Engineer: The target is a lipocalin-like domain-containing protein from Bacteroidota: MDVQNISGSYVYRSLLNSPYLGEDFYKLKFGEGLMTITQQENGDFTGDFDMGDNYLMTLEGTVYNDGTNTNFKMRAIGVDTTPTKGWIYDYQGIVVPDWPNGIDQILTVVGSVIRVVDHGISKAGVTATFYMVYRG

The starting nanobody is: QVQLQESGGGLVQAGGSLRLSCAASGRTFDIQVLAWFRQTPGKEREFVAAINYVGGKNLYADSVKGRLTISRGNAKNTVSLQMNVLKPDDTAVYYCAAIVHYKMDPLLYWGQGTQVTVSS

Predicted starting complex, target first:
């Protein structure tokens, strides 16, 4: 079964996994930026992640079909010449399936992100929920 | 670029009360936590109390429960610390702190501090 091609540019957002209703939804924001994916026929891909203000990361990963879902796995690695030096984040998720009669369906990846190594005042192991929405 | 300004410190007799205030300015829409810490000479800063703006309960150090109360101030991005039944051991510089997530990185900002002195 051929793997879905997800090459393109995406708006990325991630949110804190708070179990409480807060006063301001915006305060759940963990990360935001543009991701560009370049995928090979075998499902392996590379890419770039630009959060603005010279916060850059490189992306590598794969998509594969397990008969039920198109799975998404990715690692983001900081760029040594930027404030992200030494950062590592891992992603796991799925390409969101289409509804047969959906309206305004846009290619979307959804899942979980984890901080792999310590940086700032936070420890490795912190997680968030992410989505990526295709834009072209 | 969050700036924090504390006020309300001073000298008070044991058993008395003080109300500290902290105002945040600059890029404040990303603030997720406002907190109070305190420090006595020769020791590390000690957590006192916190408000979490993404929901949840206010947090307090065990040493201050029932005597100190953190609350939202009158203005947006303002927090207060009501300090009751003060003891000489509460003498310290009190610092306001903010935690934000900026580009997936938790950043910690500190105010300049305000002195609280409790005399016996």
């Amino acid at each position: 079964m051929d793997v879905q091609n997800i090459s393109g540019s995406y708006v990325y957002r991630s949110l804190l996994n708070s179990p409480y209703l807060g006063e301001d939804f915006y305060k759940l924001k963990f990360g935001e930026g543009l991701m560009t994916i370049t995928q090979q026929e075998n499902g392996d891909f590379t890419g770039d992640f630009d959060m603005g203000d010279n916060y850059l990361m490189t992306l590598e990963g794969t998509v594969y079909n397990d008969g039920t879902n198109t799975n998404f796995k990715m690692r983001a690695i900081g760029v040594d010449t930027t404030p992200t030096k030494g950062w590592i984040y891992d992603y796991q998720g799925i390409v969101v399936p289409d509804w047969p009669n959906g309206i305004d369906q846009i290619l979307t990846v959804v899942g979980s992100v984890i901080r792999v190594v310590d940086h700032g005042i936070s420890k490795a192991g912190v997680t968030a929920t992410f989505y990526m929405v295709y834009r072209g | 670029q969050v700036q924090l300004q504390e006020s309300g410190g001073g000298l008070v007799q044991a058993g008395g009360s003080l109300r500290l205030s902290c105002a945040a300015s600059g890029r404040t829409f990303d603030i997720q936590v406002l907190a109070w810490f305190r420090q006595t000479p020769g020791k590390e800063r000690e957590f006192v109390a916190a408000i979490n703006y993404v929901g949840g309960k206010n947090l307090y150090a065990d040493s201050v429960k029932g005597r100190l109360t953190i609350s939202r101030g009158n203005a947006k991005n303002t927090v207060s610390l009501q300090m009751n039944v003060l003891k000489p051991d509460d003498t310290a510089v009190y610092y306001c702190a903010a935690i934000v997530h900026y580009k997936m990185d938790p950043l910690l900002y500190w105010g300049q501090g305000t002195q609280v002195t409790v005399s016996s």

Analyst: All structures and outcomes here are computational predictions of the binding interface, not measurements.

Engineer: The first trial is Tyr53Phe/Asp105Gln. In the binder, CDR2's Tyr53 rests against target Lys27, while CDR3's Asp105 touches target Trp87 and hydrogen-bonds to His119. Does the pair tend to improve or spoil predicted binding?

Analyst: It seems to do neither, so the starting design remains the template. Phe53 still meets target Lys27, suggesting the hydroxyl is dispensable. Gln105 keeps target Trp87 but loses His119.

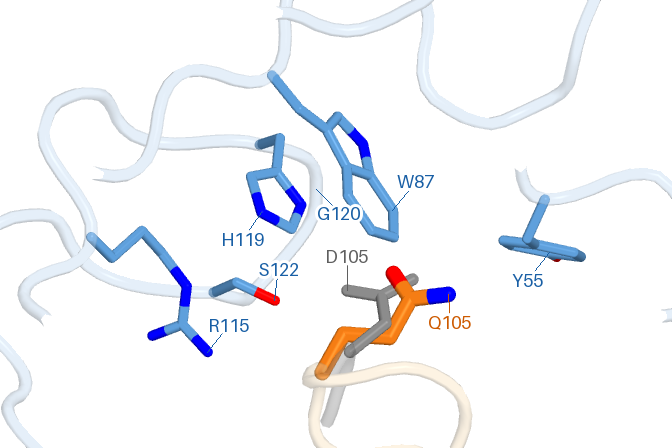
Asp105Gln near target Trp87 and His119, with the old side chain gray, the new one orange and target residues blue. The close-ups each come from a single predicted structure, whose polar contacts are dashed; some don't hold up in repeat predictions, and the text doesn't count them.

Engineer: Binder Asp105 bonds to target His119, and Leu108 lies against target Ile121. True or false: Asp105Asn/Leu108Asn would outperform the template.

Analyst: False, it is predicted to underperform. Asn105 preserves the aspartate's contacts, but Asn108 hardly reaches target Ile121. The likely cost is replacing a hydrophobic partner for isoleucine with a polar one.

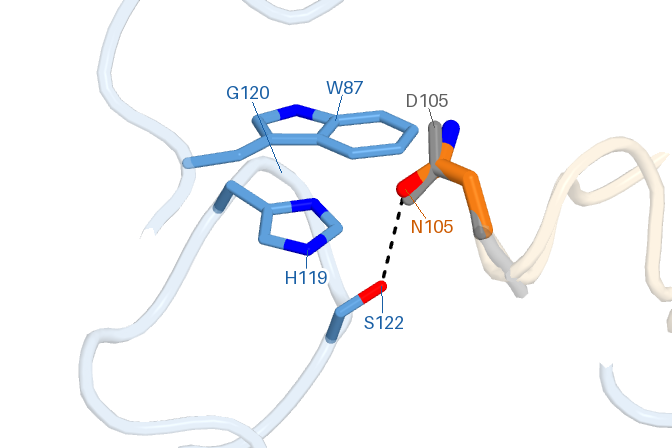
Asp105Asn beside target Trp87, His119 and Ser122.

Engineer: In CDR3, His101 leans on target Phe30. Lys103 lies along target Met51, Asp53 and Tyr55, with a hydrogen bond to Met51's backbone and a salt bridge to Asp53. Is His101Asn/Lys103Arg expected to enhance or reduce affinity?

Analyst: It is expected to enhance it, and becomes the template. Asn101 hydrogen-bonds to the backbone of target Lys29 and Phe30. Arg103 gives up the salt bridge but bonds to the backbone of both target Met51 and Gly52. Amide and guanidinium groups can each make several hydrogen bonds, which probably suits this accessible backbone, though neither mutation can be credited separately.

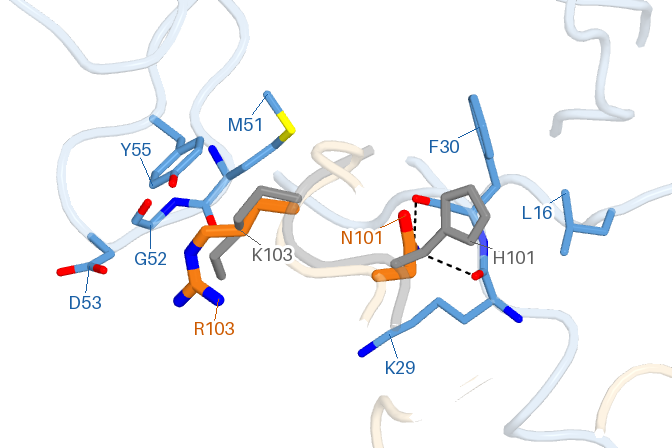
His101Asn/Lys103Arg with target Lys29, Phe30, Met51 and Gly52.

Engineer: Binder Tyr53 touches target Lys27, and CDR3's Pro106 sits against target Ile121 and Ser122. Does Tyr53Phe/Pro106Leu improve or spoil modelled binding?

Analyst: The prediction is an improvement, and both mutations join the template. Phe53 stays on target Lys27. Leu106 keeps proline's partners and adds a backbone hydrogen bond to target Ser122. Binder Asp105 also bonds to that serine, while binder Gln32 loses its bond to target Lys27. Replacing proline frees a backbone NH and relaxes the loop, a plausible source of the gain.

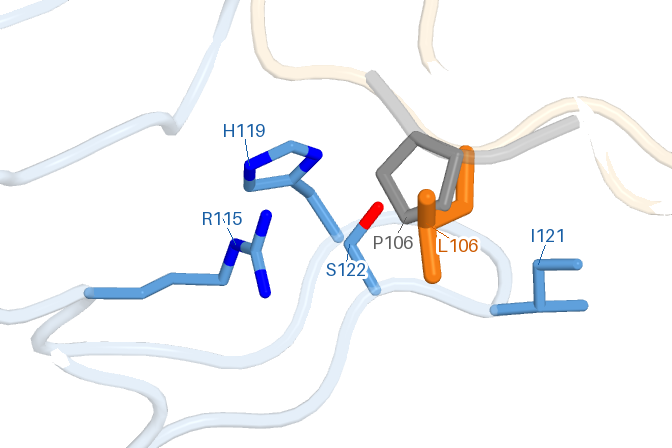
Pro106Leu next to target Ile121 and Ser122.

Engineer: CDR1's Gln32 now only grazes target Leu16, Lys27 and Lys29, and binder Asp105 bonds to target His119 and Ser122. True or false: Gln32Asn/Asp105Gln would beat the template.

Analyst: False, the two are predicted to tie. Asn32 remains peripheral. Gln105 rests on target Trp87 and His119 without either hydrogen bond, and binder Leu106 loses its packing against target Ser122. The aspartate's bonds appear expendable.

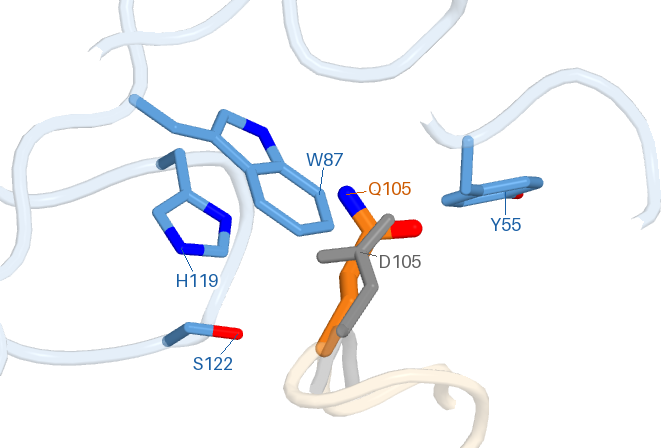
Asp105Gln among target Trp87, His119 and Ser122.

Engineer: CDR2's Asn52 has no stable target contact, and binder Asp105 still meets target Trp87, His119 and Ser122. Is Asn52Asp/Asp105Gln expected to be affinity-enhancing or affinity-reducing?

Analyst: Expected to be enhancing, so both are carried forward. Asp52 also lacks a stable partner, and Gln105 lies against target Trp87 and His119. Binder Phe53 shifts from target Lys27 to Glu23, and binder Leu106 again loses packing against target Ser122. Since earlier pairs containing Asp105Gln tie, Asp52 may help indirectly, but the contacts do not explain the gain.

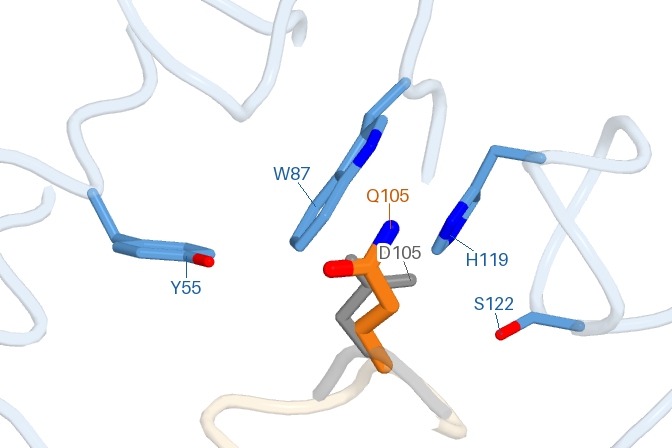
Asp105Gln with target Tyr55, Trp87 and His119.

Engineer: CDR2's Val54 nestles against target Leu16 and Lys27, its backbone bonded to Ser18. Binder Gly55 skims target Ser18 and Tyr20. Would Val54Tyr/Gly55Val improve or spoil predicted binding?

Analyst: It is predicted to spoil it. Tyr54 bonds to the backbone of target Tyr20 and Gly22 and touches several neighbours, while Val55 meets target Tyr20. However, the bond to target Ser18 disappears, as do binder Arg72's salt bridge to target Glu23 and binder Thr28's backbone bond to target Lys27. The added bulk probably displaces the binder, costing more than the new contacts return.

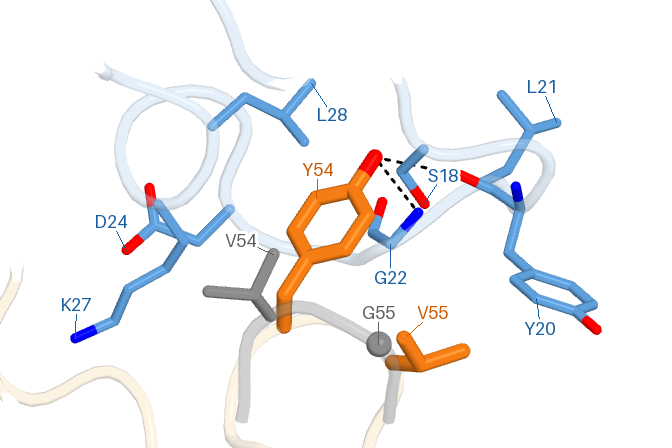
Val54Tyr/Gly55Val near target Ser18, Tyr20 and Gly22, with the old binder laid onto the new pose.

Engineer: In CDR1, Phe29 lies against target Tyr26, and Gln32 brushes target Leu16, Lys27 and Lys29. True or false: Phe29Leu/Gln32Asn would outperform the template.

Analyst: False, they come out level in the predictions. Leu29 still covers target Tyr26, binder Asp30 gains a hydrogen bond to it, and Asn32 stays marginal. An aromatic ring seems unnecessary at position 29.

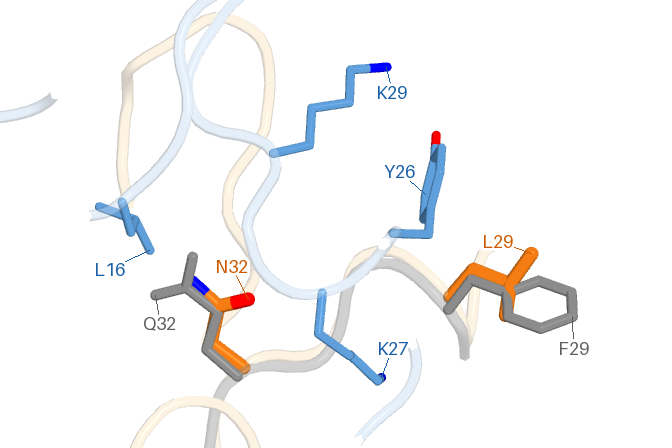
Phe29Leu/Gln32Asn beside target Leu16, Tyr26 and Lys27.

Engineer: Binder Gly55 skims target Ser18 and Tyr20, and binder Leu108 now only just reaches target Ile121. Should Gly55Asn/Leu108Ile raise or lower predicted affinity?

Analyst: It is expected to do neither. Asn55 hydrogen-bonds to target Ser18, and Ile108 settles against target Ile121. These contacts may be too exposed to add much.

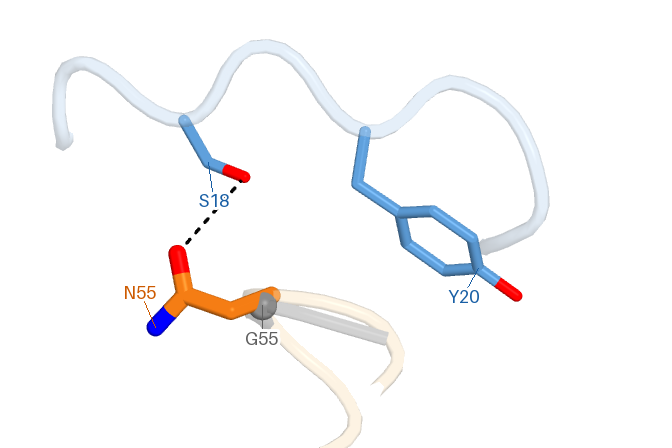
Gly55Asn with target Ser18 and Tyr20.

Engineer: Gly55Asn/Leu106Asn changes the same glycine along with the leucine that touches target Ile121 and bonds through its backbone to Ser122. Does modelled binding improve or suffer?

Analyst: Neither, by the prediction. Asn55 again bonds to target Ser18, and Asn106 keeps both of leucine's interactions. That fits the idea that position 106 contributes mainly through its backbone.

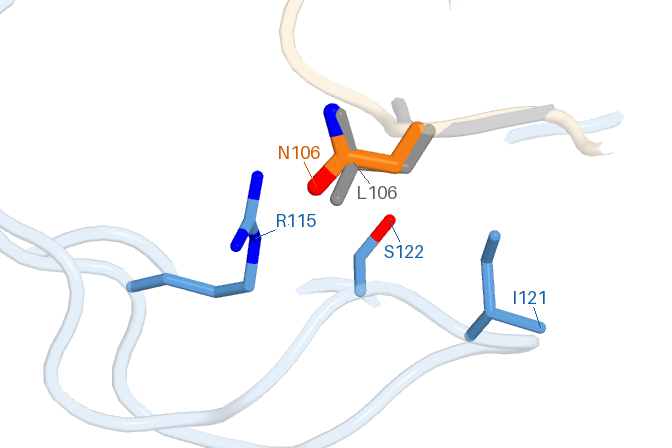
Leu106Asn near target Arg115, Ile121 and Ser122.

Engineer: CDR2's Gly56 grazes target Tyr20, and binder Asn101 bonds to the backbone of target Lys29 and Phe30. True or false: Gly56Arg/Asn101His would surpass the template.

Analyst: False, it is predicted to fall behind. Arg56 lies on target Tyr20 and bonds to Leu21's backbone. His101 touches target Lys29 and Phe30 but bonds to neither, and binder Thr28 loses its bond to target Lys27. Losing asparagine's bonds is a likely cause, though Arg56 may contribute.

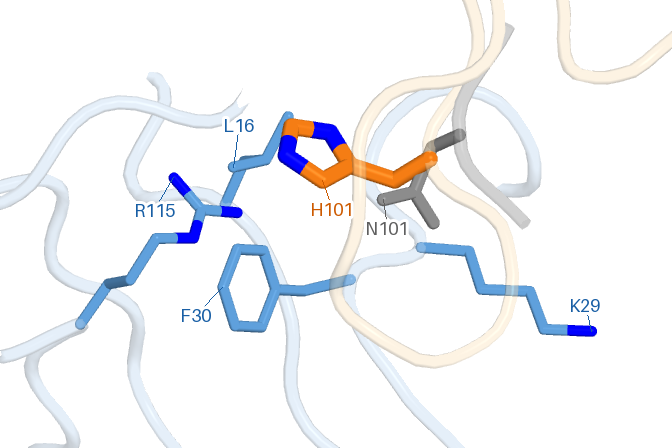
Asn101His beside target Lys29 and Phe30.

Engineer: Binder Val54 contacts target Leu16, Ser18 and Lys27, while binder Arg103 bonds to the backbone of target Met51 and Gly52. Is Val54Leu/Arg103Tyr expected to enhance or reduce affinity?

Analyst: Expected to reduce it. Leu54 keeps target Ser18 and Lys27 and trades Leu16 for Leu28. Tyr103 forfeits the backbone bonds and bonds to target Asp53, while binder Tyr102 loses target Asp53 and Tyr55. A rigid ring probably cannot reproduce arginine's reach, although the larger residue at 54 could also hurt.

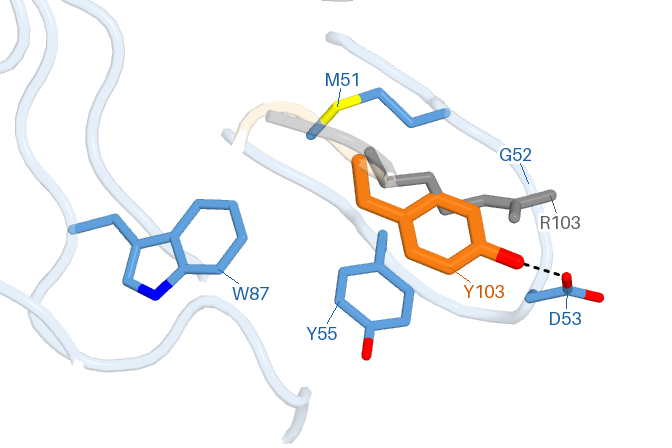
Arg103Tyr among target Met51, Gly52, Asp53 and Tyr55.

Engineer: Binder Asn101 holds the target backbone at Lys29 and Phe30, and binder Tyr102 bonds to target Asp53 and leans on Tyr55. Does Asn101Tyr/Tyr102Val tend to improve or spoil predicted binding?

Analyst: It tends to spoil it in the predictions. Tyr101 presses against target Leu16 and Phe30 without the backbone bonds, Val102 finds no lasting partner, and binder Met104 slips off target Gly31. As with histidine, a ring at 101 seems a poor substitute for the amide, though the loss at 102 may matter too.

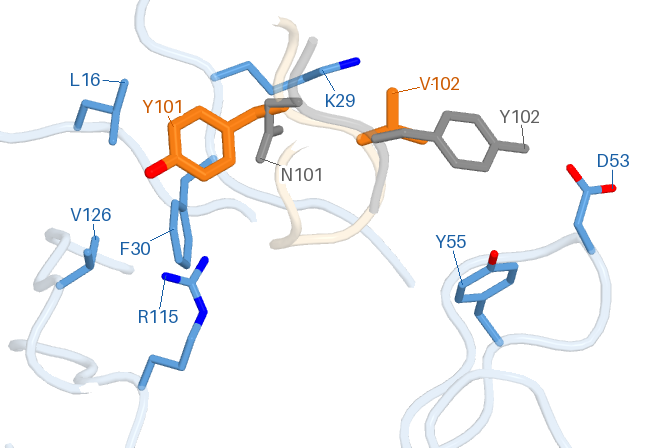
Asn101Tyr/Tyr102Val with target Leu16, Phe30, Asp53 and Tyr55.

Engineer: Binder Phe53 rests against target Glu23, and binder Gly55 skims target Ser18 and Tyr20. True or false: Phe53Pro/Gly55Lys would outperform the template.

Analyst: False, it is predicted to do far worse. Pro53 only brushes target Ser18, Tyr20 and Lys27, Lys55 holds nothing consistently, and binder Thr28 loses its bond to target Lys27. Proline may distort CDR2 as well as removing the aromatic contact, but lysine's share is unknown.

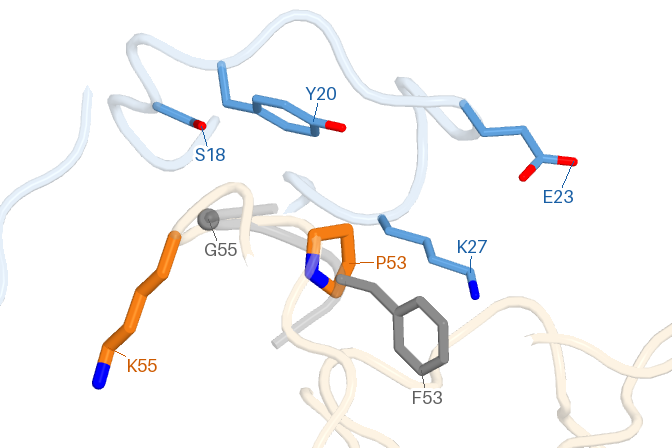
Phe53Pro/Gly55Lys near target Ser18, Tyr20, Glu23 and Lys27.

Engineer: Binder Phe29 meets target Tyr26, and binder Tyr102 meets target Asp53 and Tyr55. Is Phe29Trp/Tyr102Ser expected to be affinity-enhancing or affinity-reducing?

Analyst: Expected to be neither. Trp29 merely grazes target Tyr26 and Lys27, and Ser102 has no stable contact. Binder Arg103 gains a salt bridge to target Asp53 and binder Gln105 a hydrogen bond to target Tyr55, perhaps compensating. This tolerance points to position 101 as the likelier problem in Asn101Tyr/Tyr102Val.

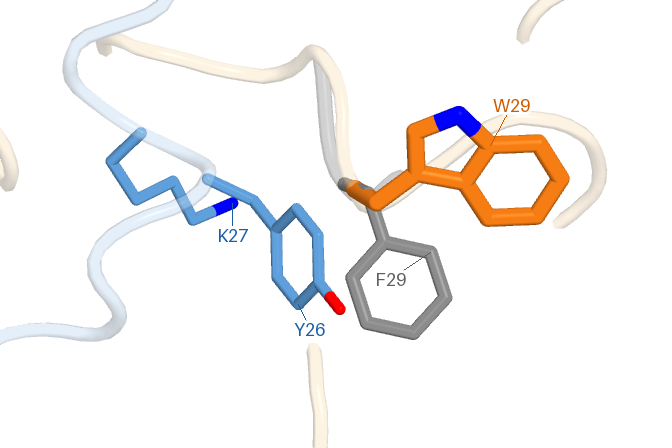
Phe29Trp beside target Tyr26 and Lys27.

Engineer: Which design is best overall?

Analyst: The template carrying Asn52Asp/Tyr53Phe/His101Asn/Lys103Arg/Asp105Gln/Pro106Leu, predicted to bind far better than the start, with a confidently modelled interface: QVQLQESGGGLVQAGGSLRLSCAASGRTFDIQVLAWFRQTPGKEREFVAAIDFVGGKNLYADSVKGRLTISRGNAKNTVSLQMNVLKPDDTAVYYCAAIVNYRMQLLLYWGQGTQVTVSS

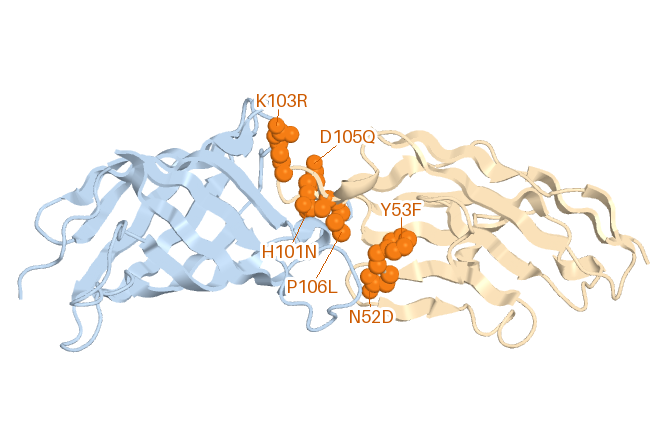
The final complex, with the target pale blue, the binder pale orange and side chains that differ from the start as orange spheres.

Engineer: What does this target want from a binder?

Analyst: The predictions favor a CDR3 that hydrogen-bonds to the target's backbone: asparagine at 101 for target Lys29 and Phe30, and arginine at 103 for target Met51 and Gly52. Binder Met104, never varied, sits among target Phe30, Phe49, Met51 and Tyr89. Glutamine suits 105, leucine or asparagine at 106 allows the backbone bond to target Ser122, and 108 appears best kept hydrophobic.

Elsewhere in the binder, they favor aspartate at 52 alongside Gln105, an aromatic ring at 53 and compact valine at 54, with Thr28 and Arg72 holding target Lys27 and Glu23 respectively. Binder positions 29, 32 and 102 tolerate some change, and 55 accepts asparagine. With the caution that the mutations come in pairs, the predictions argue against rings at 101 or 103, added bulk across 54 and 55, and especially proline at 53 combined with lysine at 55.